The starting design is an 81-residue minibinder that lays its second, third and fourth helices and its tail against loops of the target, the tRNA methyltransferase TrmO.

Target sequence: MDITYTPIGILHTPFTTPQGMPIQPKGARGVRGELELDPKFEAGLVDIDGFSHLILLYHFHAAGETRLTVTPYLDTASHGVFATRAPARPNSLGLSVVKLVGVRGSVLELEDVDVLDGTPVLDVKPYVPAFDTPVSEVRSGWLEEKGSDAGDARADKRFHEASGPSGASGASE

Starting binder: MEVDKEELRGVLRRAKAEGAGPAEAMDRFWRVFNARYREEALRLSDEELEELAQELLNIMAEFLSPPNAIEYIIAAFNHGY

Backbone model:
């Protein structure tokens, strides 16, 4: 059975060309972007401004063929693609949690956006900690080991906060 | 830090000559890069990492479409994959 989706909108971000692109090692801190929805979906945005964070589901439209294994940047091993969020995966779906900073008609003003300009968005959902943040102890697999290497700012934060289930940095809330 | 740009281009050139698609070519690229440069790259400042990322992006864009190269750089440097 084939499944077909139609984008609801397009992301506009600073990640447009190789030259001058904002490269922000260790995260997408404060990068602004906009989600321009097809105006016919504007009514679906009622009450969305009550949420500080949104989950975006989008398509890696520039991704090529797929692989079932991935060798990440700065890793000593390869991993199964489903243990990564790499774009070259069987269905090139991306998932990001972004900050909602404004709504203008059918346009969402976003922050912490680290996605290629022109990316088609398939769906938007509110981020809700009760649904989206596990209450039990979280393990992050091979990313914990990679994060334990010295000098990684994200790794340092996770180590500092990894003393219990409230290691909320890993849970985004 | 200094990378051997011709070695890295050679990895992508050979992968393409062998009929590999972009994802396989980039898997080979990261394997060579990690083996040679991982320890030094882990010590770089944010400014040095930005310079490295731009250098690698320029190499990738010679062999991949520019949007595809951008997505690999975002995945690696901004997301940590």
């Amino acid at each position: 059975m084939d499944i077909t989706y139609t984008p609801i909108g397009i992301l506009h971000t600073p990640f447009t060309t190789p030259q001058g692109m904002p490269i922000q090692p260790k995260g997408a801190r404060g990068v602004r972007g906009e989600l321009e929805l097809d105006p016919k979906f504007e009514a679906g945005l009622v009450d969305i401004d009550g949420f500080s964070h949104l989950i975006l589901l989008y398509h890696f439209h520039a991704a090529g063929e797929t692989r079932l294994t991935v060798t990440p940047y700065l890793d000593t091993a390869s991993h199964g693609v489903f243990a990564t969020r790499a774009p070259a995966r069987p269905n090139s779906l991306g998932l990001s949690v972004v900050k909602l900073v404004g709504v203008r008609g059918s346009v969402l003003e976003l922050e912490d956006v680290d996605v290629l300009d022109g990316t088609p968005v398939l769906d938007v959902k509110p981020y809700v900690p009760a649904f989206d943040t596990p209450v039990s102890e979280v393990r992050s697999g091979w990313l914990e080991e990679k994060g334990s290497d010295a000098g990684d700012a994200r790794a340092d934060k996770r180590f500092h906060e990894a003393s219990g289930p409230s290691g909320a940095s890993g849970a985004s809330e | 830090m200094e990378v051997d740009k011709e070695e890295l281009r050679g990895v992508l050139r050979r992968a393409k000559a062998e009929g590999a698609g972009p994802a396989e070519a980039m898997d080979r690229f990261w394997r060579v890069f990690n083996a040679r440069y991982r320890e030094e790259a882990l010590r770089l400042s944010d400014e040095e990492l930005e310079e490295l990322a731009q250098e690698l992006l320029n190499i990738m864009a010679e062999f991949l479409s520019p949007p595809n190269a951008i997505e690999y750089i975002i995945a690696a440097f901004n997301h940590g994959y």

Helix 2 runs along the target loop from Glu65 to Thr76, while helix 3 covers target Pro18 to Pro25. Helix 4 reaches target Phe15, Asp114 and Leu116, and the binder's last residue pairs its backbone with that of target Tyr73. All structures here are computed, and every statement about binding comes from a prediction rather than a measurement. Each variant is built on the baseline, the best design so far.

## Variant 1

Binder Gly21, a loop residue grazing target Glu65, goes to Pro, and Arg31, resting on target Thr71, to Asp. Computationally, this binder compares unfavorably with the baseline and is dropped.

Pro21 meets target Glu65, but Asp31 hardly reaches Thr71, and binder Glu24 and Asp27 each lose a hydrogen bond. Another carboxylate on this acidic stretch of helix 2 may unsettle its neighbors.

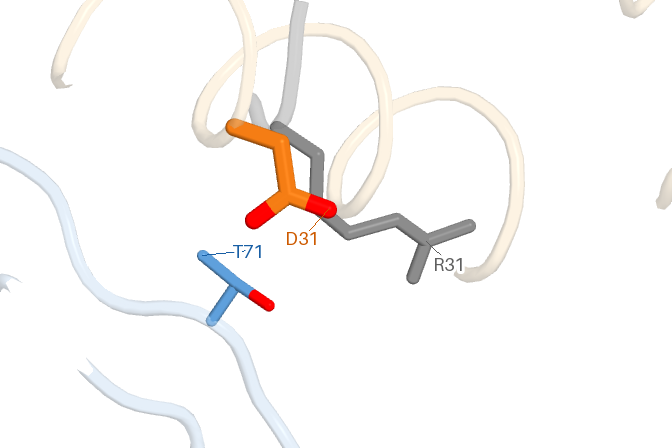
Arg31 to Asp beside target Thr71, with the old side chain gray, the new one orange and the target blue. These views use one predicted model apiece and draw its polar contacts as dashes; some don't hold up in repeat predictions, and the text doesn't count them.

## Variant 2

The swaps are Asn68 to Gln and Tyr81 to Val. Asn68 hydrogen-bonds to the backbone of target Ala62, and Tyr81 lies against target Thr84 and Arg85. Set against the baseline, the variant is predicted to bind tighter, and both swaps are kept.

Gln68 now rests on target Ala62. Val81 preserves the backbone pairing and nestles among target Pro72, Thr84, Ala86 and Trp142. A compact side chain probably suits this largely nonpolar hollow, though either swap could be responsible.

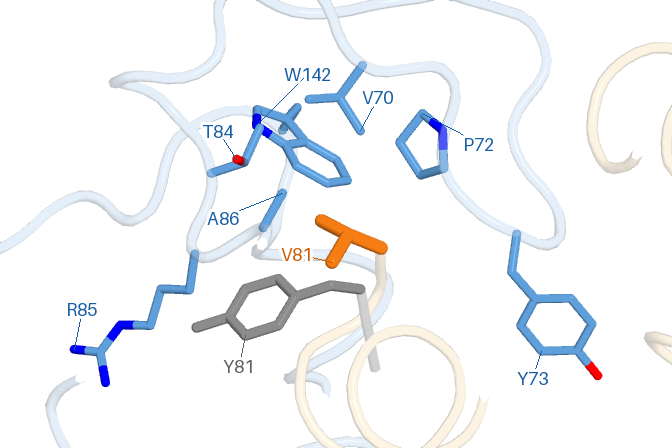
Tyr81 to Val among target Pro72, Tyr73, Thr84, Arg85, Ala86 and Trp142.

## Variant 3

Gly21 goes to Ser near target Glu65, Glu50 to Gln at target Pro25, Pro67 to Asp at target Leu116, and Asn78 to Phe at target Gly27 and Asp114. With these in place, the binder matches the baseline in predicted binding, and the baseline stands.

Phe78 adds contacts with target Phe15 and Ala28, and Gln50 bonds to the backbone of target Ile23. Binder Ala23 and Glu24, however, lose their backbone bonds to target Glu65, so gains and losses may cancel.

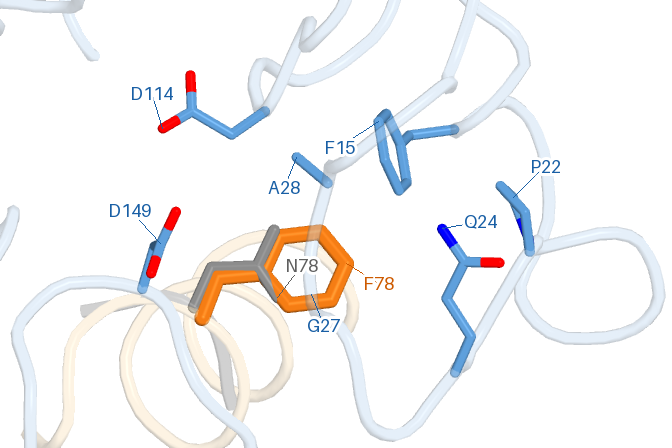
Asn78 to Phe near target Phe15, Gly27, Ala28 and Asp114.

## Variant 4

Gly21, beside target Glu65, goes to His, and Asp46, salt-bridged to target Lys26, to Ala. In the computation, this binder compares very unfavorably with the baseline and is discarded.

His21 touches target Glu65, and the same backbone bonds vanish as with Ser21. Since variant 3 tolerates that loss, the difference may lie in the missing salt bridge, histidine's bulk or a lack of compensating contacts.

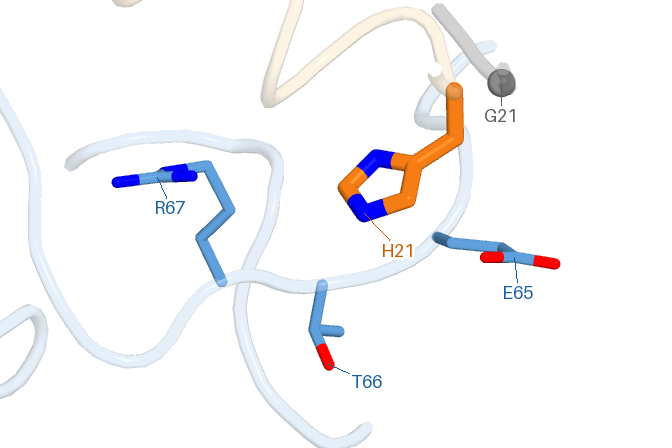
Gly21 to His beside target Glu65, Thr66 and Arg67.

## Variant 5

On helix 3, Leu49 goes to Glu and Glu50 to Lys; both old residues lean on target Pro25. Relative to the baseline, the variant is expected to bind tighter, and it becomes the new baseline.

Glu49 still touches target Pro25 and adds a hydrogen bond to target Tyr73, while Lys50 only skims the surface. The new bond is a plausible source of the gain, although the swaps are not tested apart.

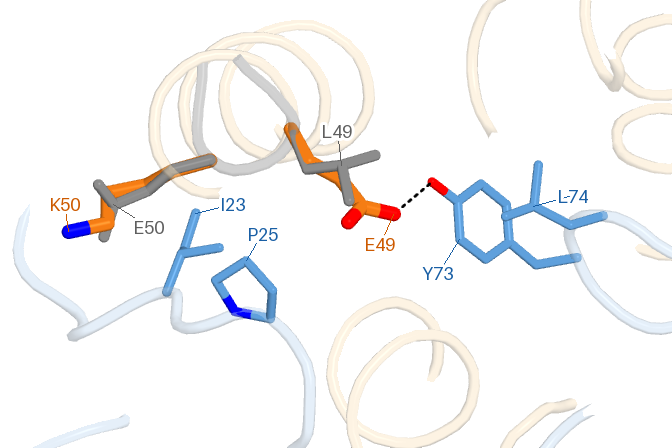
Leu49 to Glu and Glu50 to Lys near target Ile23, Pro25 and Tyr73.

## Variant 6

Glu24 goes to Trp and Asp27 to Tyr. Both acids form salt bridges with target Arg67, and Asp27 also hydrogen-bonds to target Thr71. With the aromatics in place, the binder is predicted to fall far short of the baseline and is dropped.

Both rings lie against target Arg67, but the salt bridges and the bonds from position 27 are gone. Packing apparently cannot replace charge pairing here.

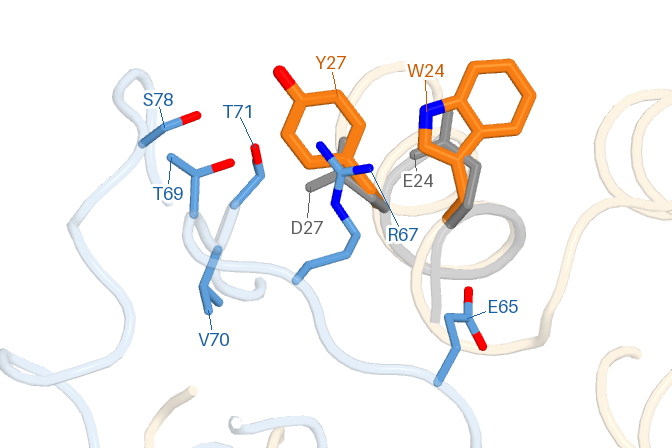
Glu24 to Trp and Asp27 to Tyr near target Glu65, Arg67 and Thr71.

## Variant 7

Binder Pro22, touching target Gly64, goes to Asn, and Glu49, bonded to target Tyr73, to Val. Computed binding compares unfavorably with the baseline, so neither swap stays.

Asn22 makes a backbone bond to target Glu65. Val49 keeps contact with target Pro25 but cannot bond to Tyr73. That loss may matter, as may removing a rigid proline from the start of helix 2.

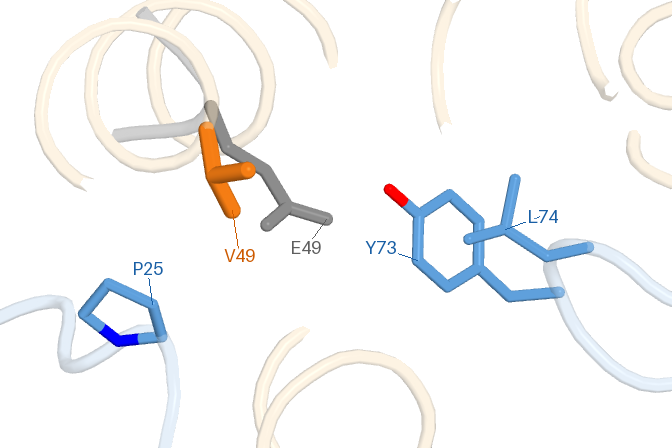
Glu49 to Val near target Pro25, Tyr73 and Leu74.

## Variant 8

Asn34, bonded to the target backbone at Pro72, Leu74 and Asp75, goes to Ser, and Asn78, touching target Gly27, to Arg. Variant and baseline are predicted to bind about equally, and the baseline stays.

Ser34 retains the bonds to target Leu74 and Asp75. Arg78 forms a salt bridge with target Asp114 as binder His79 loses its bond there, suggesting an even trade.

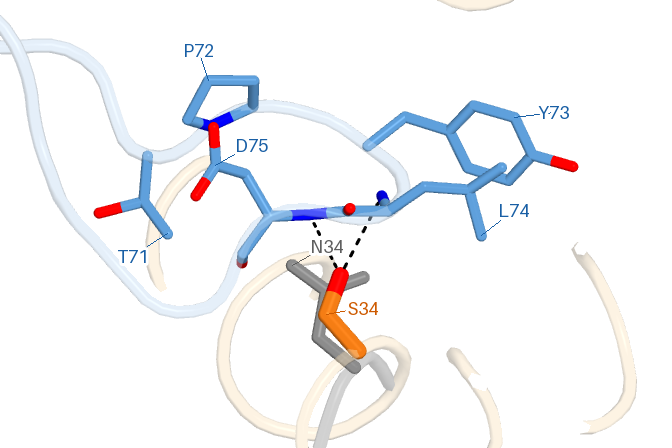
Asn34 to Ser along target Pro72, Leu74 and Asp75.

## Variant 9

Binder Ile73, just brushing target Met21, goes to Arg, and Val81, among target Val70, Pro72, Thr84 and Ala86, to Ile. With both in place, the binder underperforms the baseline in the prediction and is set aside.

Arg73 gains contact with target Met21, Pro22 and Ile23, but Ile81 keeps only target Ala86 and the backbone pairing. Binder Ala53 and Ala75 also lose contacts, so the larger residues may disturb the fit.

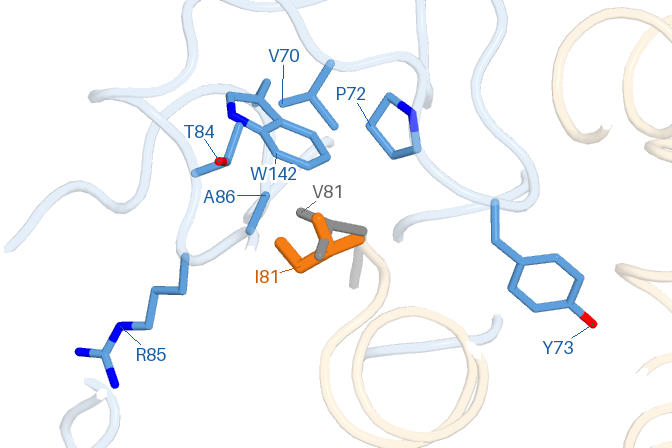
Val81 to Ile among target Val70, Pro72, Thr84 and Ala86.

## Variant 10

The swaps are Arg36 to Asn, Leu42 to Arg, Ile73 to Ala and Asn78 to Tyr. Arg36 has no lasting partner, while the others lie by target Leu74, Met21 and Gly27, respectively. Computationally, this binder compares favorably with the baseline, and all four swaps carry forward.

Tyr78 settles against target Phe15, Gly27 and Ala28 and bonds to the target backbone at Pro22 and Gln24, which Phe78 does not. Arg42 pairs with target Asp149, Ala73 meets target Met21, and Asn36 stays clear. Tyrosine's combination of ring and hydroxyl may help outweigh Glu49's lost bond to target Tyr73, though its share is not isolated.

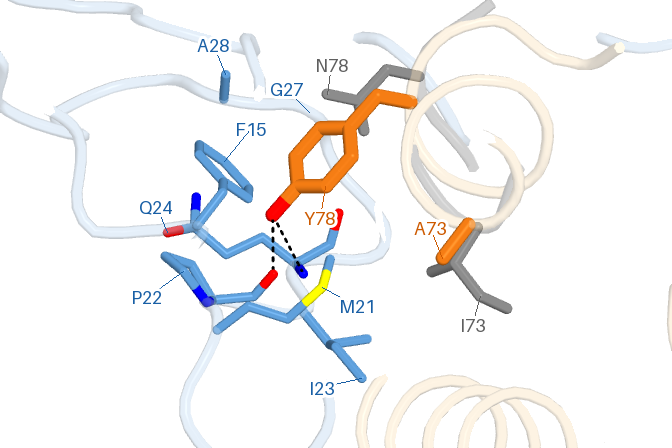
Asn78 to Tyr and Ile73 to Ala near target Phe15, Met21, Pro22, Gln24 and Gly27.

## Variant 11

Leu56, at the edge of target Tyr73, goes to Phe, and Val81, on target Ala86 and paired with Tyr73, to Ile. Against the baseline, the variant is predicted to bind more weakly and is dropped.

Phe56 reaches target Tyr73, and Ile81 touches target Thr84, Ala86 and Trp142, but the backbone pairing is lost. Both Ile81 variants lose ground, which hints that even one extra carbon fits awkwardly.

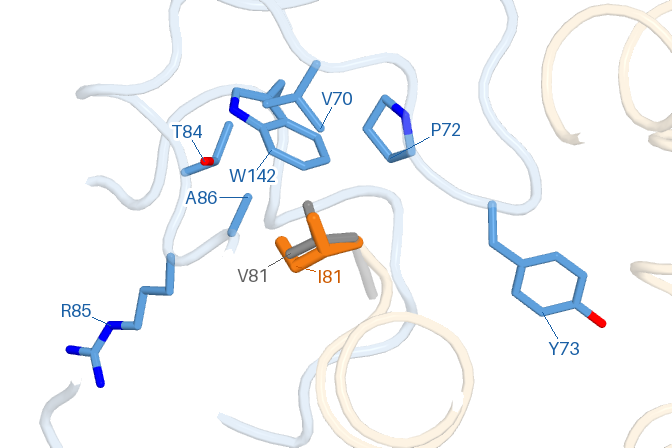
Val81 to Ile near target Tyr73, Thr84, Ala86 and Trp142.

## Variant 12

Arg42, paired with target Asp149, goes to Tyr, and Leu57, on target Pro18 and Met21, to Met. With these swaps, the binder trails the baseline in modelled binding and is not kept.

Tyr42 trades the salt bridge for a bond to the backbone of target Leu74. Met57 keeps leucine's partners, but binder Gln54 and Tyr72 lose bonds to target Pro18 and Ala63, perhaps reflecting poorer seating.

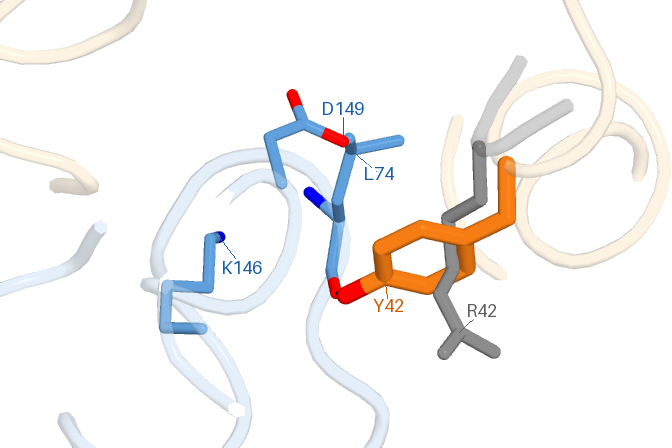
Arg42 to Tyr near target Leu74, Lys146 and Asp149.

## Variant 13

On helix 4, Ala69, grazing target Pro18, goes to Lys, and Ala76, against target Tyr73, to Val. Computed binding compares very unfavorably with the baseline, which stands.

Both new residues touch the same partners, but binder Trp30, Asn34 and Gln54 each lose an interaction. The contacts do not readily explain so large a drop; added bulk may push the helices out of position.

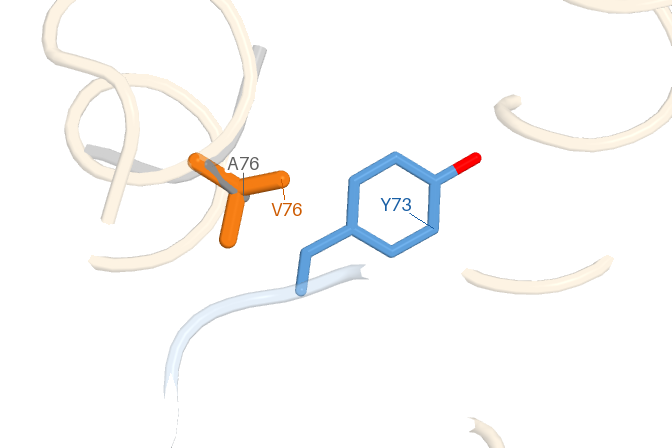
Ala76 to Val beside target Tyr73.

## Variant 14

The swaps are Arg42 to Val, Glu49 to Ile, Ile70 to Leu and Tyr72 to Trp. Arg42 pairs with target Asp149, Glu49 now lacks a stable partner, Ile70 covers target Phe15 to Pro18, Met21 and Leu116, and Tyr72 meets target Ala63 and Pro87. Variant and baseline are expected to bind alike, so the baseline remains.

Leu70 covers the same patch, Trp72 keeps a bond to target Ala63, and Ile49 touches target Pro25. Val42 loses the salt bridge, which seems dispensable or compensated.

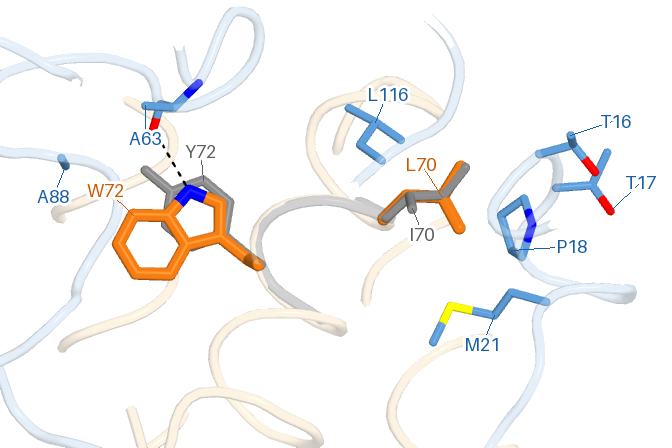
Ile70 to Leu and Tyr72 to Trp near target Pro18, Met21, Ala63, Ala88 and Leu116.

## Variant 15

Ala23 goes to Glu at target Glu65 and Arg67, Phe33 to Tyr at target Tyr73, Glu71 to Arg at target Phe60, Pro87 and Leu116, and Val81 to Thr at target Ala86. With these in place, the binder is predicted to underperform the baseline by far and is discarded.

The binder shifts on the target. Arg71 leaves target Phe60 and Leu116 for Ala62 and Ala63, Thr81 loses target Ala86, and Glu23 brings a negative charge beside target Glu65. Any of these could contribute.

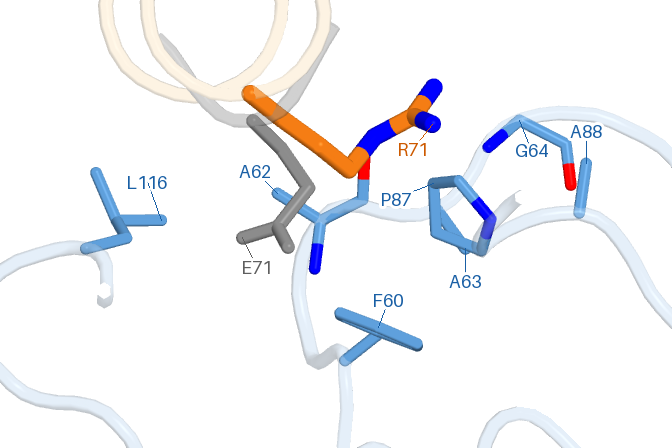
Glu71 to Arg among target Phe60, Ala62, Ala63, Pro87 and Leu116.

## Variant 16

Trp30, lying on target Pro72 and Tyr73, goes to Val, and Leu57, on target Pro18 and Met21, to Met. The variant is predicted to bind more weakly than the baseline and is dropped.

Val30 reaches only target Thr71, probably being too small to replace the broad indole ring. Met57 keeps its partners but appears in both this setback and variant 12, so it may share the cost.

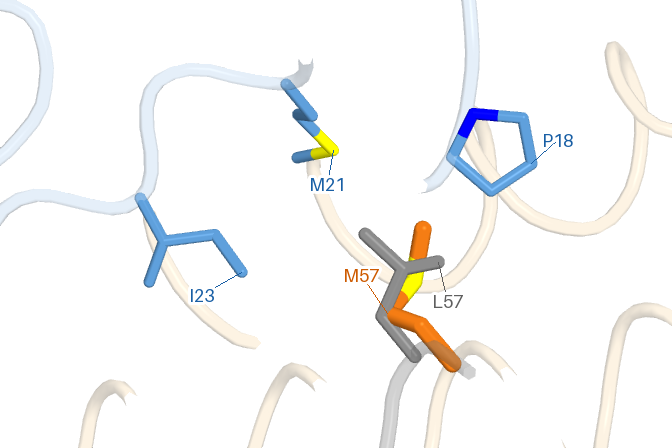
Leu57 to Met near target Pro18, Met21 and Ile23.

## Variant 17

The swaps are Asn34 to Leu, Leu57 to Phe, Ala73 to Ile and Ile74 to Phe. Asn34 bonds to the target backbone, Leu57 and Ala73 share target Met21, and Ile74 touches target Phe15, Asp114 and Val115. Computationally, this binder compares very poorly with the baseline and is not kept.

No reliable placement emerges, so new contacts cannot be read. Leucine cannot make asparagine's side-chain bonds, and three enlarged residues may overcrowd the interface.

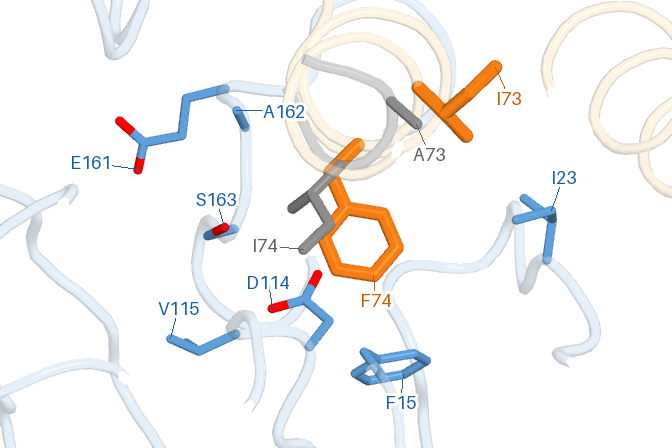
Ile74 to Phe and Ala73 to Ile with target Phe15, Ile23, Asp114 and Val115.

## Variant 18

Arg31 goes to Met and Arg38 to Phe. Arg31 bonds to target Thr71 near the like-charged target Arg67, and Arg38 lies along target Leu74 to Thr76, bonding to the backbone. With both swaps in place, the binder matches the baseline in the prediction, and the baseline stays.

Met31 and Phe38 keep the packing without the hydrogen bonds. Surface coverage may be what counts here, or relief of repulsion may offset the lost bonds.

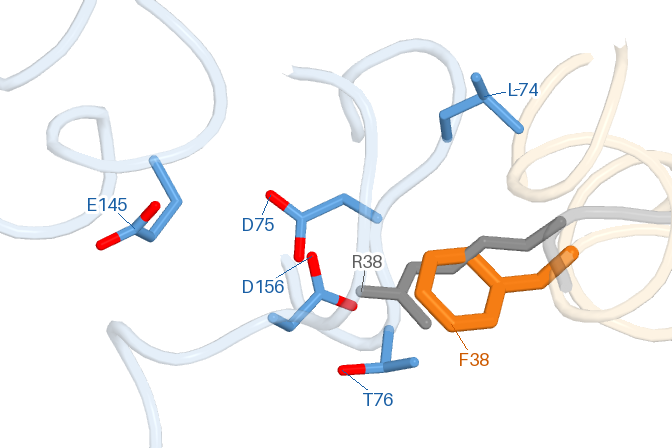
Arg38 to Phe along target Leu74, Asp75 and Thr76.

## The final design

The best design is variant 10, predicted to bind far better than the start, with a confidently modelled interface. It carries Arg36 to Asn, Leu42 to Arg, Leu49 to Glu, Glu50 to Lys, Asn68 to Gln, Ile73 to Ala, Asn78 to Tyr and Tyr81 to Val.

Final binder: MEVDKEELRGVLRRAKAEGAGPAEAMDRFWRVFNANYREEARRLSDEEEKELAQELLNIMAEFLSPPQAIEYAIAAFYHGV

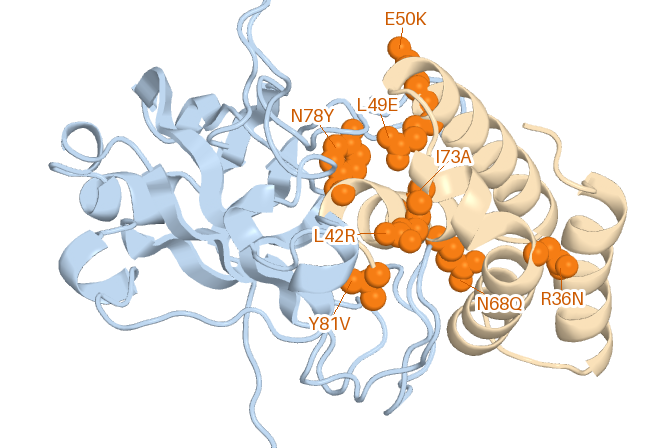
The final complex, with the target pale blue, the binder pale orange and side chains that differ from the start as orange spheres.

## What this target wants

Every variant combines swaps, so preferences at single positions remain inferences. On helix 2, the predictions favor acids at 24 and 27 facing target Arg67, a broad aromatic at 30 over target Pro72 and Tyr73, and a small hydrogen-bonding residue at 34. Positions 31 and 38 accept sizeable side chains, charged or not, that maintain packing.

On helices 3 and 4, they favor an acid at 46 for target Lys26 and aliphatic residues over the patch around target Phe15, Pro18 and Met21: Leu57, Ile or Leu at 70, and Ile74. Tyrosine at 78 supplies both packing and bonds to the target backbone, and a compact valine at 81 sits on target Ala86 while its backbone pairs with target Tyr73.

The predictions disfavor aromatics in place of the helix 2 acids, an acid at 31, and replacing Gly21, Leu57 or Glu71. They also weigh against extra bulk at 69, 73, 76 and 81, where small side chains appear to let the rest of the interface close.